# Substitutions in a minibinder against TusD

The target was TusD from Saccharospirillaceae, a tRNA 5-methylaminomethyl-2-thiouridine synthase whose family helps relay sulfur for tRNA modification.

Target sequence: MRFQLNVYGAPWAANNAADVRCFVEAAWTAGHDIARVFFFFDGVYHGLLSQSPASDEANPLAYWQSLALADVDLLLCIAAASNRGVLDEAESARYQQSVTTSAACFELTGLGQWATGFHDVDRIITFK

Starting binder, 64 residues: SNLNFAKFDEDELVDMFKDIAIDLGMSDKGIKSFFKYLEENFGLSEEDKKILERIMKRVIKLLQ

Co-folded model of the target and the binder:
């Protein structure tokens, strides 16, 4: 099976990145494929470059980076990201901001590109 | 490109589109424009067009 994963919960929500990791490992072990992870709502904060949790807490950014290295697309809803100040270089320039705030392993994308998922995946799983 | 909504649970699709409309602050007009965009820019079967119209109407009703 081919999956798209949606992540709605913020990185400080205790179980989203861990739950995604468990699902992805089980899916790969069973011979399935992960096309992409789409981040919506507060889930777009997973894309922040500057995440600095306390030293005794996991930083989920390292996991997302490892997933991108495994050729899983990490996509932030561009409107949700911009509303929350999560900007890549292009969006930072467009809004005349002095900083880029998204990590390089994420791509900001619109709803049109998100809709192509209904073309190329079998199941959509949402993590709230 | 061809969209295939018939292979997905319609209630799950309604919830997903509703959640997106809420996050982006879409008006009824914005929701209709988004669904029109999908219909005009992707190849849809007649079955998928009917599913998409039902989903749009359900999303708008849920957000009233």
């Amino acid at each position: 099976m081919r999956f798209q994963l949606n992540v709605y919960g913020a990185p400080w929500a205790a179980n989203n990145a861990a739950d995604v990791r468990c699902f992805v490992e089980a899916a790969w072990t069973a011979g399935h494929d992960i096309a992409r992870v789409f981040f919506f709502f507060d889930g777009v904060y997973h894309g922040l470059l500057s995440q600095s949790p306390a030293s005794d807490e996991a930083n989920p950014l390292a996991y997302w980076q490892s997933l991108a290295l495994a050729d899983v697309d990490l996509l932030l809803c561009i409107a949700a990201a911009s509303n929350r100040g999560v900007l890549d270089e292009a969006e930072s320039a467009r809004y005349q901001q002095s900083v880029t705030t998204s990590a390089a392993c994420f791509e900001l994308t619109g709803l049109g590109q998100w809709a192509t998922g209904f073309h190329d995946v079998d199941r959509i799983i949402t993590f709230k | 490109s061809n969209l295939n909504f018939a292979k997905f649970d319609e209630d799950e699709l309604v919830d997903m589109f509703k959640d997106i409309a809420i996050d982006l602050g879409m008006s009824d007009k914005g929701i209709k424009s988004f669904f029109k965009y999908l219909e005009e820019n992707f190849g849809l079967s007649e079955e998928d067009k009917k599913i998409l119209e039902r989903i749009m109407k359900r999303v708008i009703k849920l957000l009233q």

The site included a target helix bearing L111, G112, W114, A115, F118 and H119, followed by a loop and strand from V121 to I124. Y8, F40, F41, A79, A80 and R84 extended this largely hydrophobic surface. The binder met it mainly with its N-terminal loop and first two helices.

All structures and outcomes here were predicted by computation, and none was measured. Each trial made one substitution in the current lead, initially the starting binder.

## 1. I20V

Following I20V, the complex showed essentially unchanged predicted binding. I20, in the binder's first helix, lay against target F40, L111 and W114. Valine, one carbon smaller, kept L111 and W114 but no longer reached F40, a contact that seemed dispensable in this design. The starting binder remained the current lead.

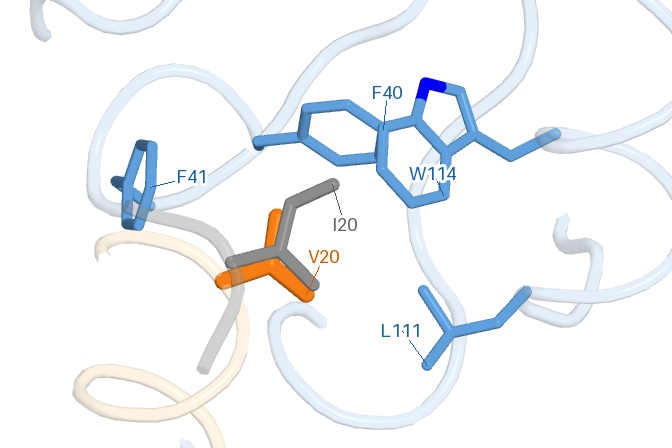
Binder I20V beside target F40, F41, L111 and W114, with the old side chain in gray, the new one in orange and target residues in blue. Dashes in these pictures mark polar contacts in a single prediction; some don't hold up in repeat predictions, and the text doesn't count them.

## 2. D23K

With D23K swapped in, the design ended up a weaker binder in the prediction. D23, further along the first helix, had rested on target F41 and formed a salt bridge with R84. The lysine variant could not be placed reliably, so its contacts were unknown, but putting a positive charge near an arginine was a plausible cause. Aspartate stayed.

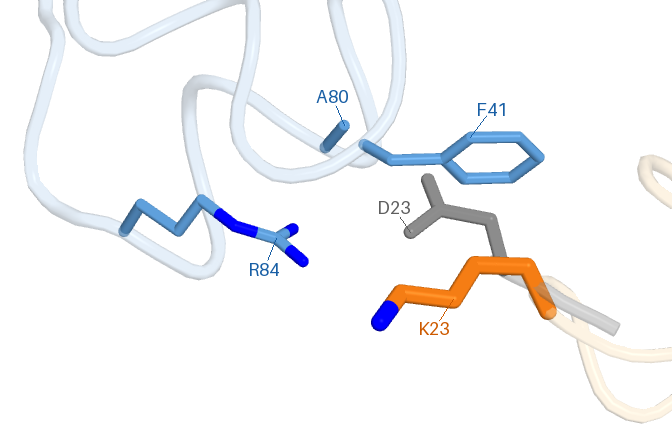
Binder D23K with target F41, A80 and R84.

## 3. K7H

The K7H variant was expected to bind about as tightly as the current lead. K7, in the binder's N-terminal loop, donated a hydrogen bond to the backbone of target V121, whereas the shorter histidine made no persistent contact. The design apparently tolerated that loss, but the substitution offered no gain and was not kept.

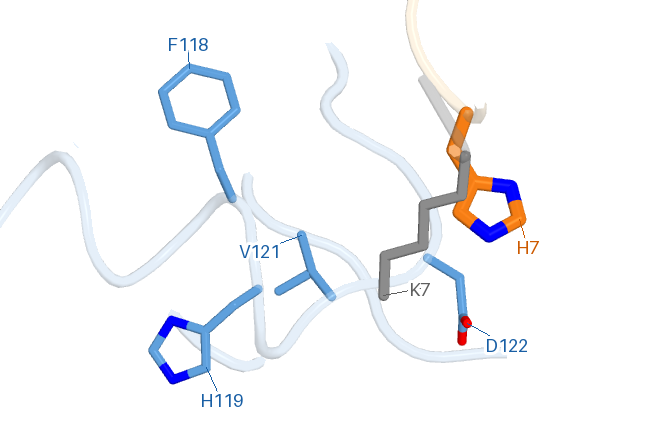
Binder K7H with target F118, H119, V121 and D122.

## 4. N4K

In silico, N4K raised affinity for the target greatly. Asparagine and lysine at this loop position made the same backbone-to-backbone hydrogen bond with target F118, so the local contact did not explain the gain.

The differences lay elsewhere. Binder D19 gained a hydrogen bond to target Y8, binder I22 settled against target F41, and binder D23 gained a hydrogen bond to the F41 backbone, while binder F42 left target T116. A better-seated first helix may have been responsible, though how the lysine would bring that about was unclear. The N4K variant became the current lead.

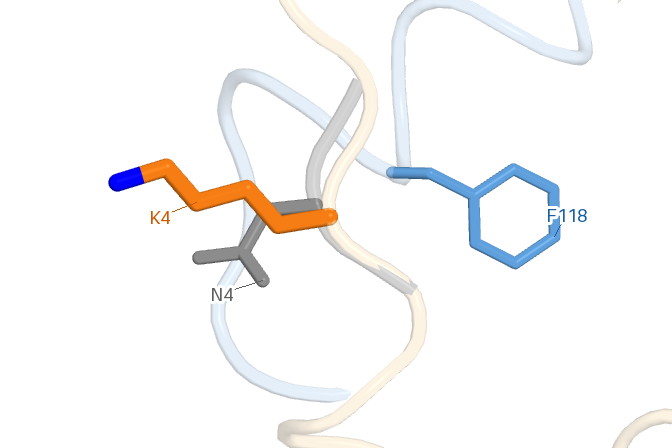
Binder N4K with target F118.

## 5. M16L

Following M16L, the modelled complex showed impaired binding. M16, in the first helix, touched target W114 and I124; leucine kept W114 but exchanged I124 for Y8. Binder N2 lost its hydrogen bond to target H119, and binder L3 and F17 came off target F118, although binder F42 regained target T116. Branched leucine probably could not match the reach of the flexible methionine, which was retained.

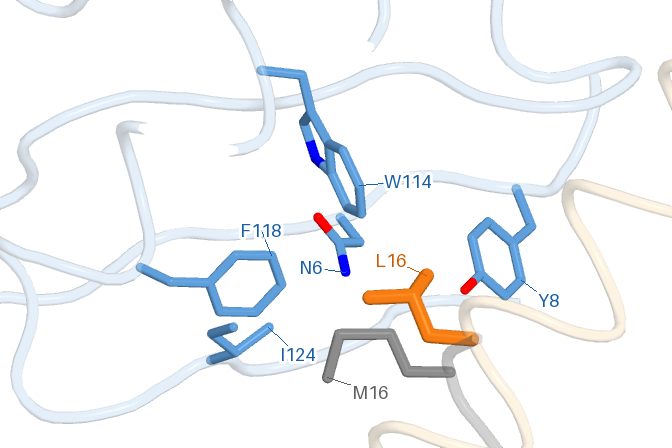
Binder M16L with target N6, Y8, W114, F118 and I124.

## 6. Y37L

Swapping in Y37L gave a much weaker predicted binder. Y37, in the second helix, only grazed target G112, and leucine found no lasting partner. So slight a contact hardly explained so large a drop. The effect may have been indirect, since binder S1, L3 and D19 lost their respective contacts with target H119, F118 and Y8, the last a hydrogen bond. The current lead was unchanged.

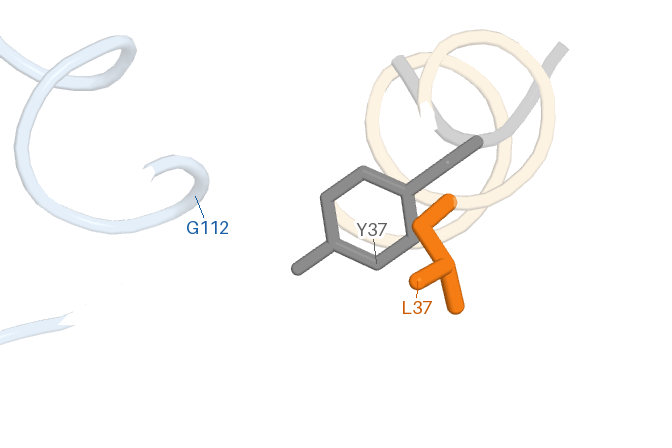
Binder Y37L with target G112.

## 7. L13Q

Compared with the current lead, the L13Q variant was expected to bind more tightly. L13, early in the first helix, leaned on target F118, and glutamine did the same. Its methylenes could plausibly cover the ring while its amide faced solvent, but the unchanged contacts offered no clear explanation. L13Q was carried forward alongside N4K.

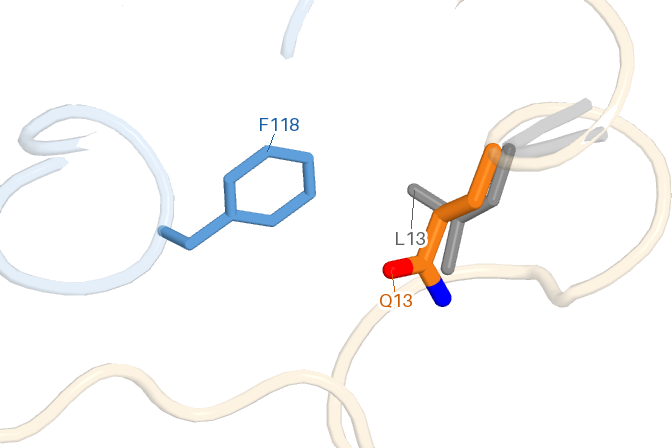
Binder L13Q with target F118.

## 8. M16L

In silico, M16L on this new lead lowered affinity sharply. Leucine again kept target W114 and gave up I124, this time touching both Y8 and F41. Binder I20 and F42 picked up contacts, but in the N-terminal loop K4 and K7 lost their hydrogen bonds to target F118 and V121, and binder F8 also left V121. This suggested that the fit at position 16 influenced how the loop lay. The substitution was dropped.

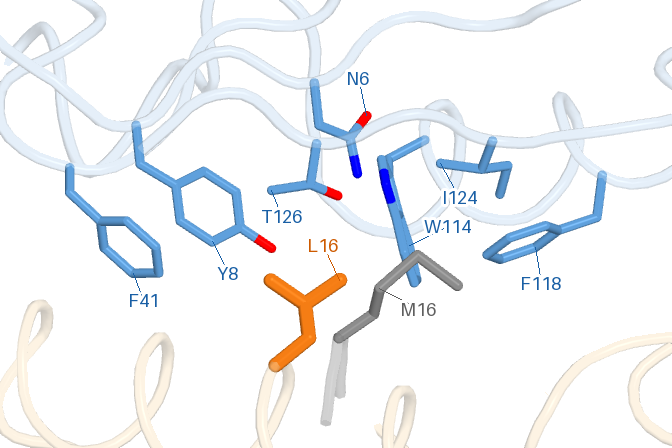
Binder M16L with target residues including Y8, F41, W114, F118 and I124.

## 9. K7S

Following K7S, predicted binding was severely impaired. Serine lost the lysine's hydrogen bond to the target V121 backbone and made no stable replacement. Binder S1 left target H119, and binder L3 left target A115 and F118, while binder K4 and L24 gained target H119 and F40, respectively.

Histidine had lost the same hydrogen bond without penalty, so that bond alone could not account for the result. Either serine suited the loop less well, or the loop had grown more sensitive after N4K and L13Q. K7 stayed.

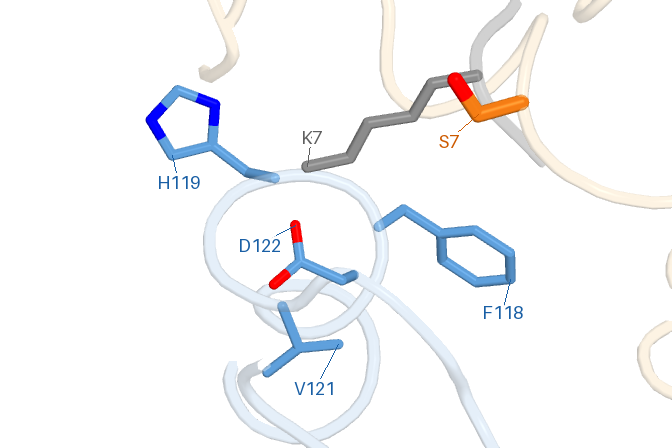
Binder K7S with target F118, H119, V121 and D122.

## 10. D23E

With D23E in place, the design ended up a far weaker binder by prediction. Glutamate preserved the salt bridge to target R84 and the packing against F41, and added A80, but it lost the hydrogen bond to the F41 backbone. Binder I22 also left F41, and binder D19 lost its hydrogen bond to target Y8. Charge was evidently not enough: the extra methylene probably put the carboxylate out of position. Aspartate was kept.

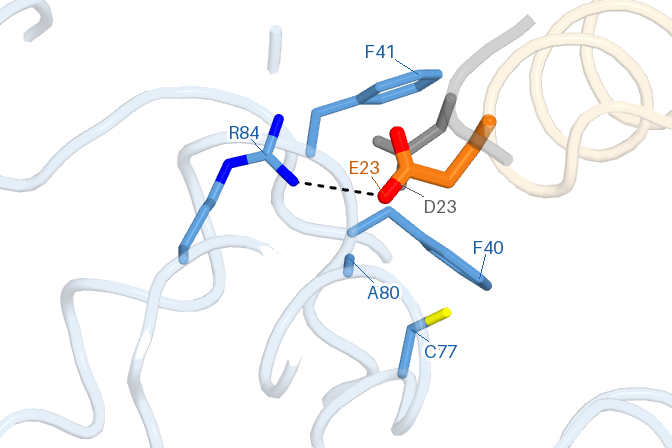
Binder D23E with target F40, F41, C77, A80 and R84.

## 11. Y37Q

The Y37Q variant was expected to bind much more weakly than the current lead. Glutamine lost the tyrosine's glancing contact with target G112. Binder M16 and F17 came away from target I124 and F118, respectively, and the hydrogen bond from binder D19 to target Y8 disappeared. With both a hydrophobic and a polar replacement faring badly, the aromatic ring may have been supporting the binder's own structure. Y37 remained.

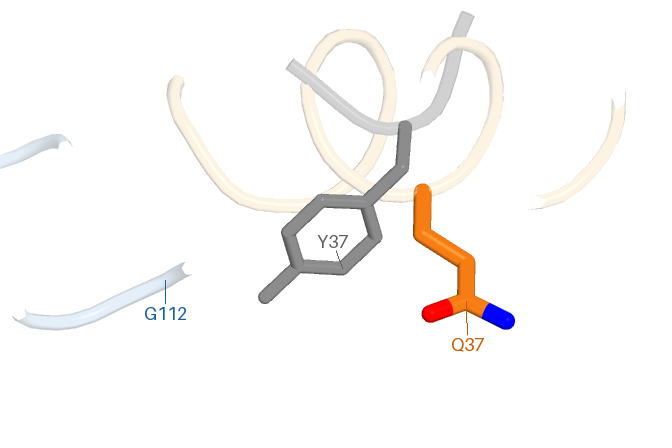
Binder Y37Q with target G112.

## 12. I20W

In silico, I20W caused a large fall in affinity. Tryptophan kept the isoleucine's contacts with target F40, L111 and W114 and added F41. However, binder L3 left target A115, binder M16 left target I124, and binder K7 lost its hydrogen bond to target V121. Since the smaller valine had been tolerated earlier, the bulky indole probably made room for itself at the expense of the wider interface. It was not kept.

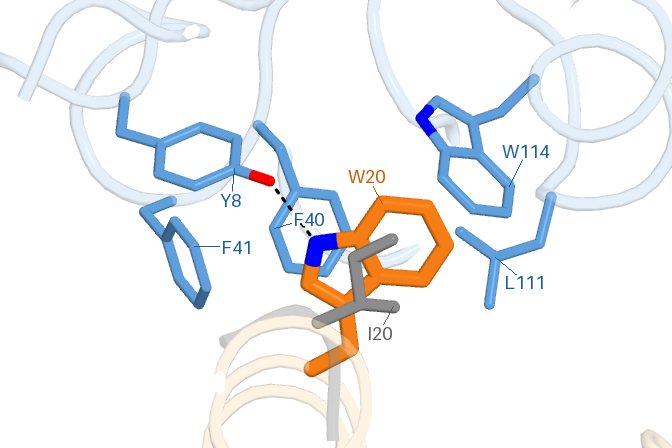
Binder I20W with target Y8, F40, F41, L111 and W114.

## 13. K49R

Following K49R, the complex showed improved predicted binding. Position 49 lay in the binder's third helix, where neither lysine nor arginine engaged the target consistently. The change at the interface was that binder F34 now touched target W114. Arginine may have adjusted the packing of the binder's helices, but the contacts did not establish a mechanism. K49R joined the current lead.

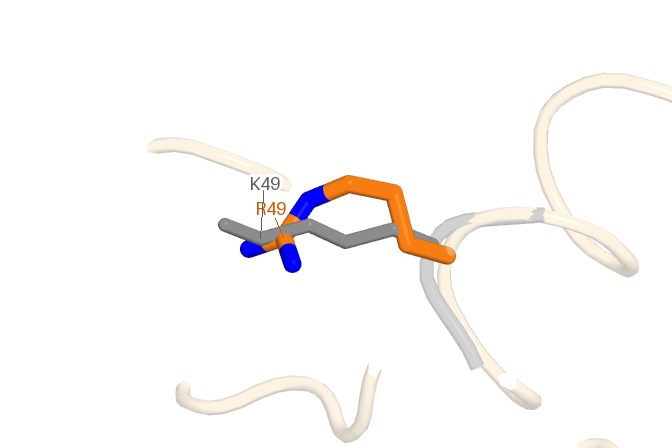
Binder K49R, with no target residue near enough to be drawn.

## 14. D23H

Swapping in D23H left a much weaker binder in the model. Histidine kept the contacts with target F40 and F41, including the backbone hydrogen bond, and added A80, but it lost the salt bridge to R84. Its neighbours loosened too, binder I22 leaving target F41 and binder L24 leaving target C77 and A79. Taken with D23E, this suggested that the position needed the salt bridge and the hydrogen bond together. D23 stayed.

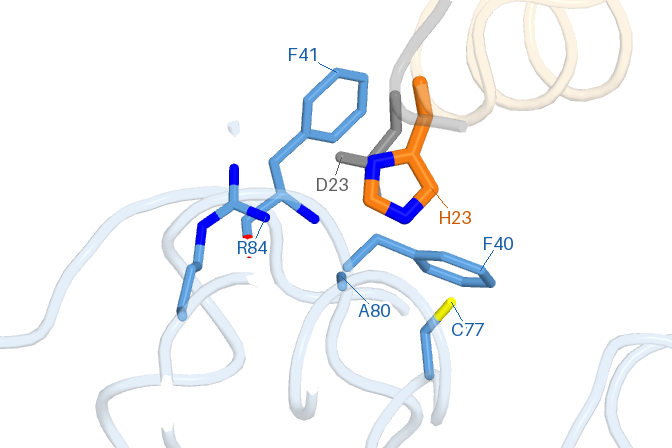
Binder D23H with target F40, F41, C77, A80 and R84.

## 15. M16L

Against the current lead, now carrying K49R, the M16L variant was expected to bind far more weakly. Methionine spanned target W114, F118 and I124, whereas leucine touched Y8, F41 and W114. Target F118 also lost its packing with binder L3 and F17 and its hydrogen bond with binder K4. In every background, leucine had traded I124 for Y8 and disturbed the N-terminal loop, pointing to a mismatch of shape. Methionine was retained.

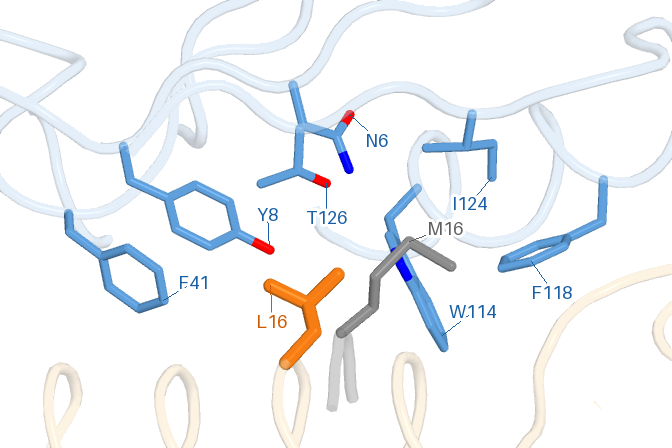
Binder M16L among target N6, Y8, F41, W114, F118, I124 and T126.

## 16. F8K

In silico, F8K lowered affinity steeply. F8, in the N-terminal loop, lay across target F118, V121, D122, R123 and I124, and lysine held on to none of them. The hydrogen bonds from binder N2, K4 and K7 to the target vanished as well, and new contacts by binder I20 and F42 did not compensate. The ring probably anchored the whole loop in a way that a flexible, charged chain could not. The substitution was rejected.

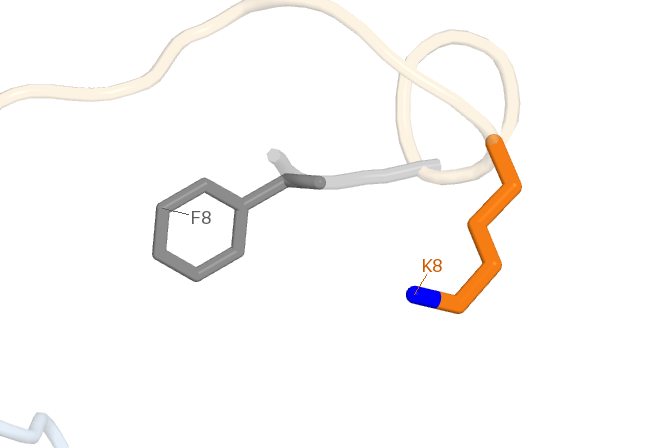
Binder F8K, with the old binder laid onto the new pose and no target residue near enough to be drawn.

## What the predictions favored

The best design carried N4K, L13Q and K49R. It had a confidently modelled interface and was predicted to bind far better than the starting binder.

Final sequence: SNLKFAKFDEDEQVDMFKDIAIDLGMSDKGIKSFFKYLEENFGLSEEDRKILERIMKRVIKLLQ

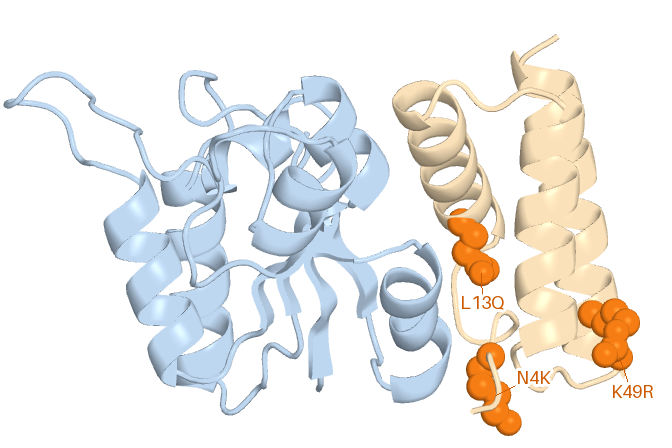
The whole final complex, with the target in pale blue, the binder in pale orange and the side chains from N4K, L13Q and K49R as orange spheres.

The predictions favored a binder that laid its N-terminal loop along target F118 to I124, with an aromatic ring at binder position 8 and hydrogen bonds from positions 2, 4 and 7. In the first helix, they favored flexible methionine at 16, reaching target W114 and I124, and a modest aliphatic side chain at 20 against target L111 and W114. At 23 they favored aspartate, the only residue tried that engaged both target R84 and the F41 backbone. Binder F17, L24 and F34 added hydrophobic cover but were never varied.

Tyrosine was preferred at binder position 37 despite its light contact. Lysine at 4, glutamine at 13 and arginine at 49 all helped without making new target contacts of their own, so indirect effects deserved attention. The changes to avoid were leucine at 16, great bulk at 20, a longer or non-acidic side chain at 23, serine at 7, and loss of the ring at 8 or 37.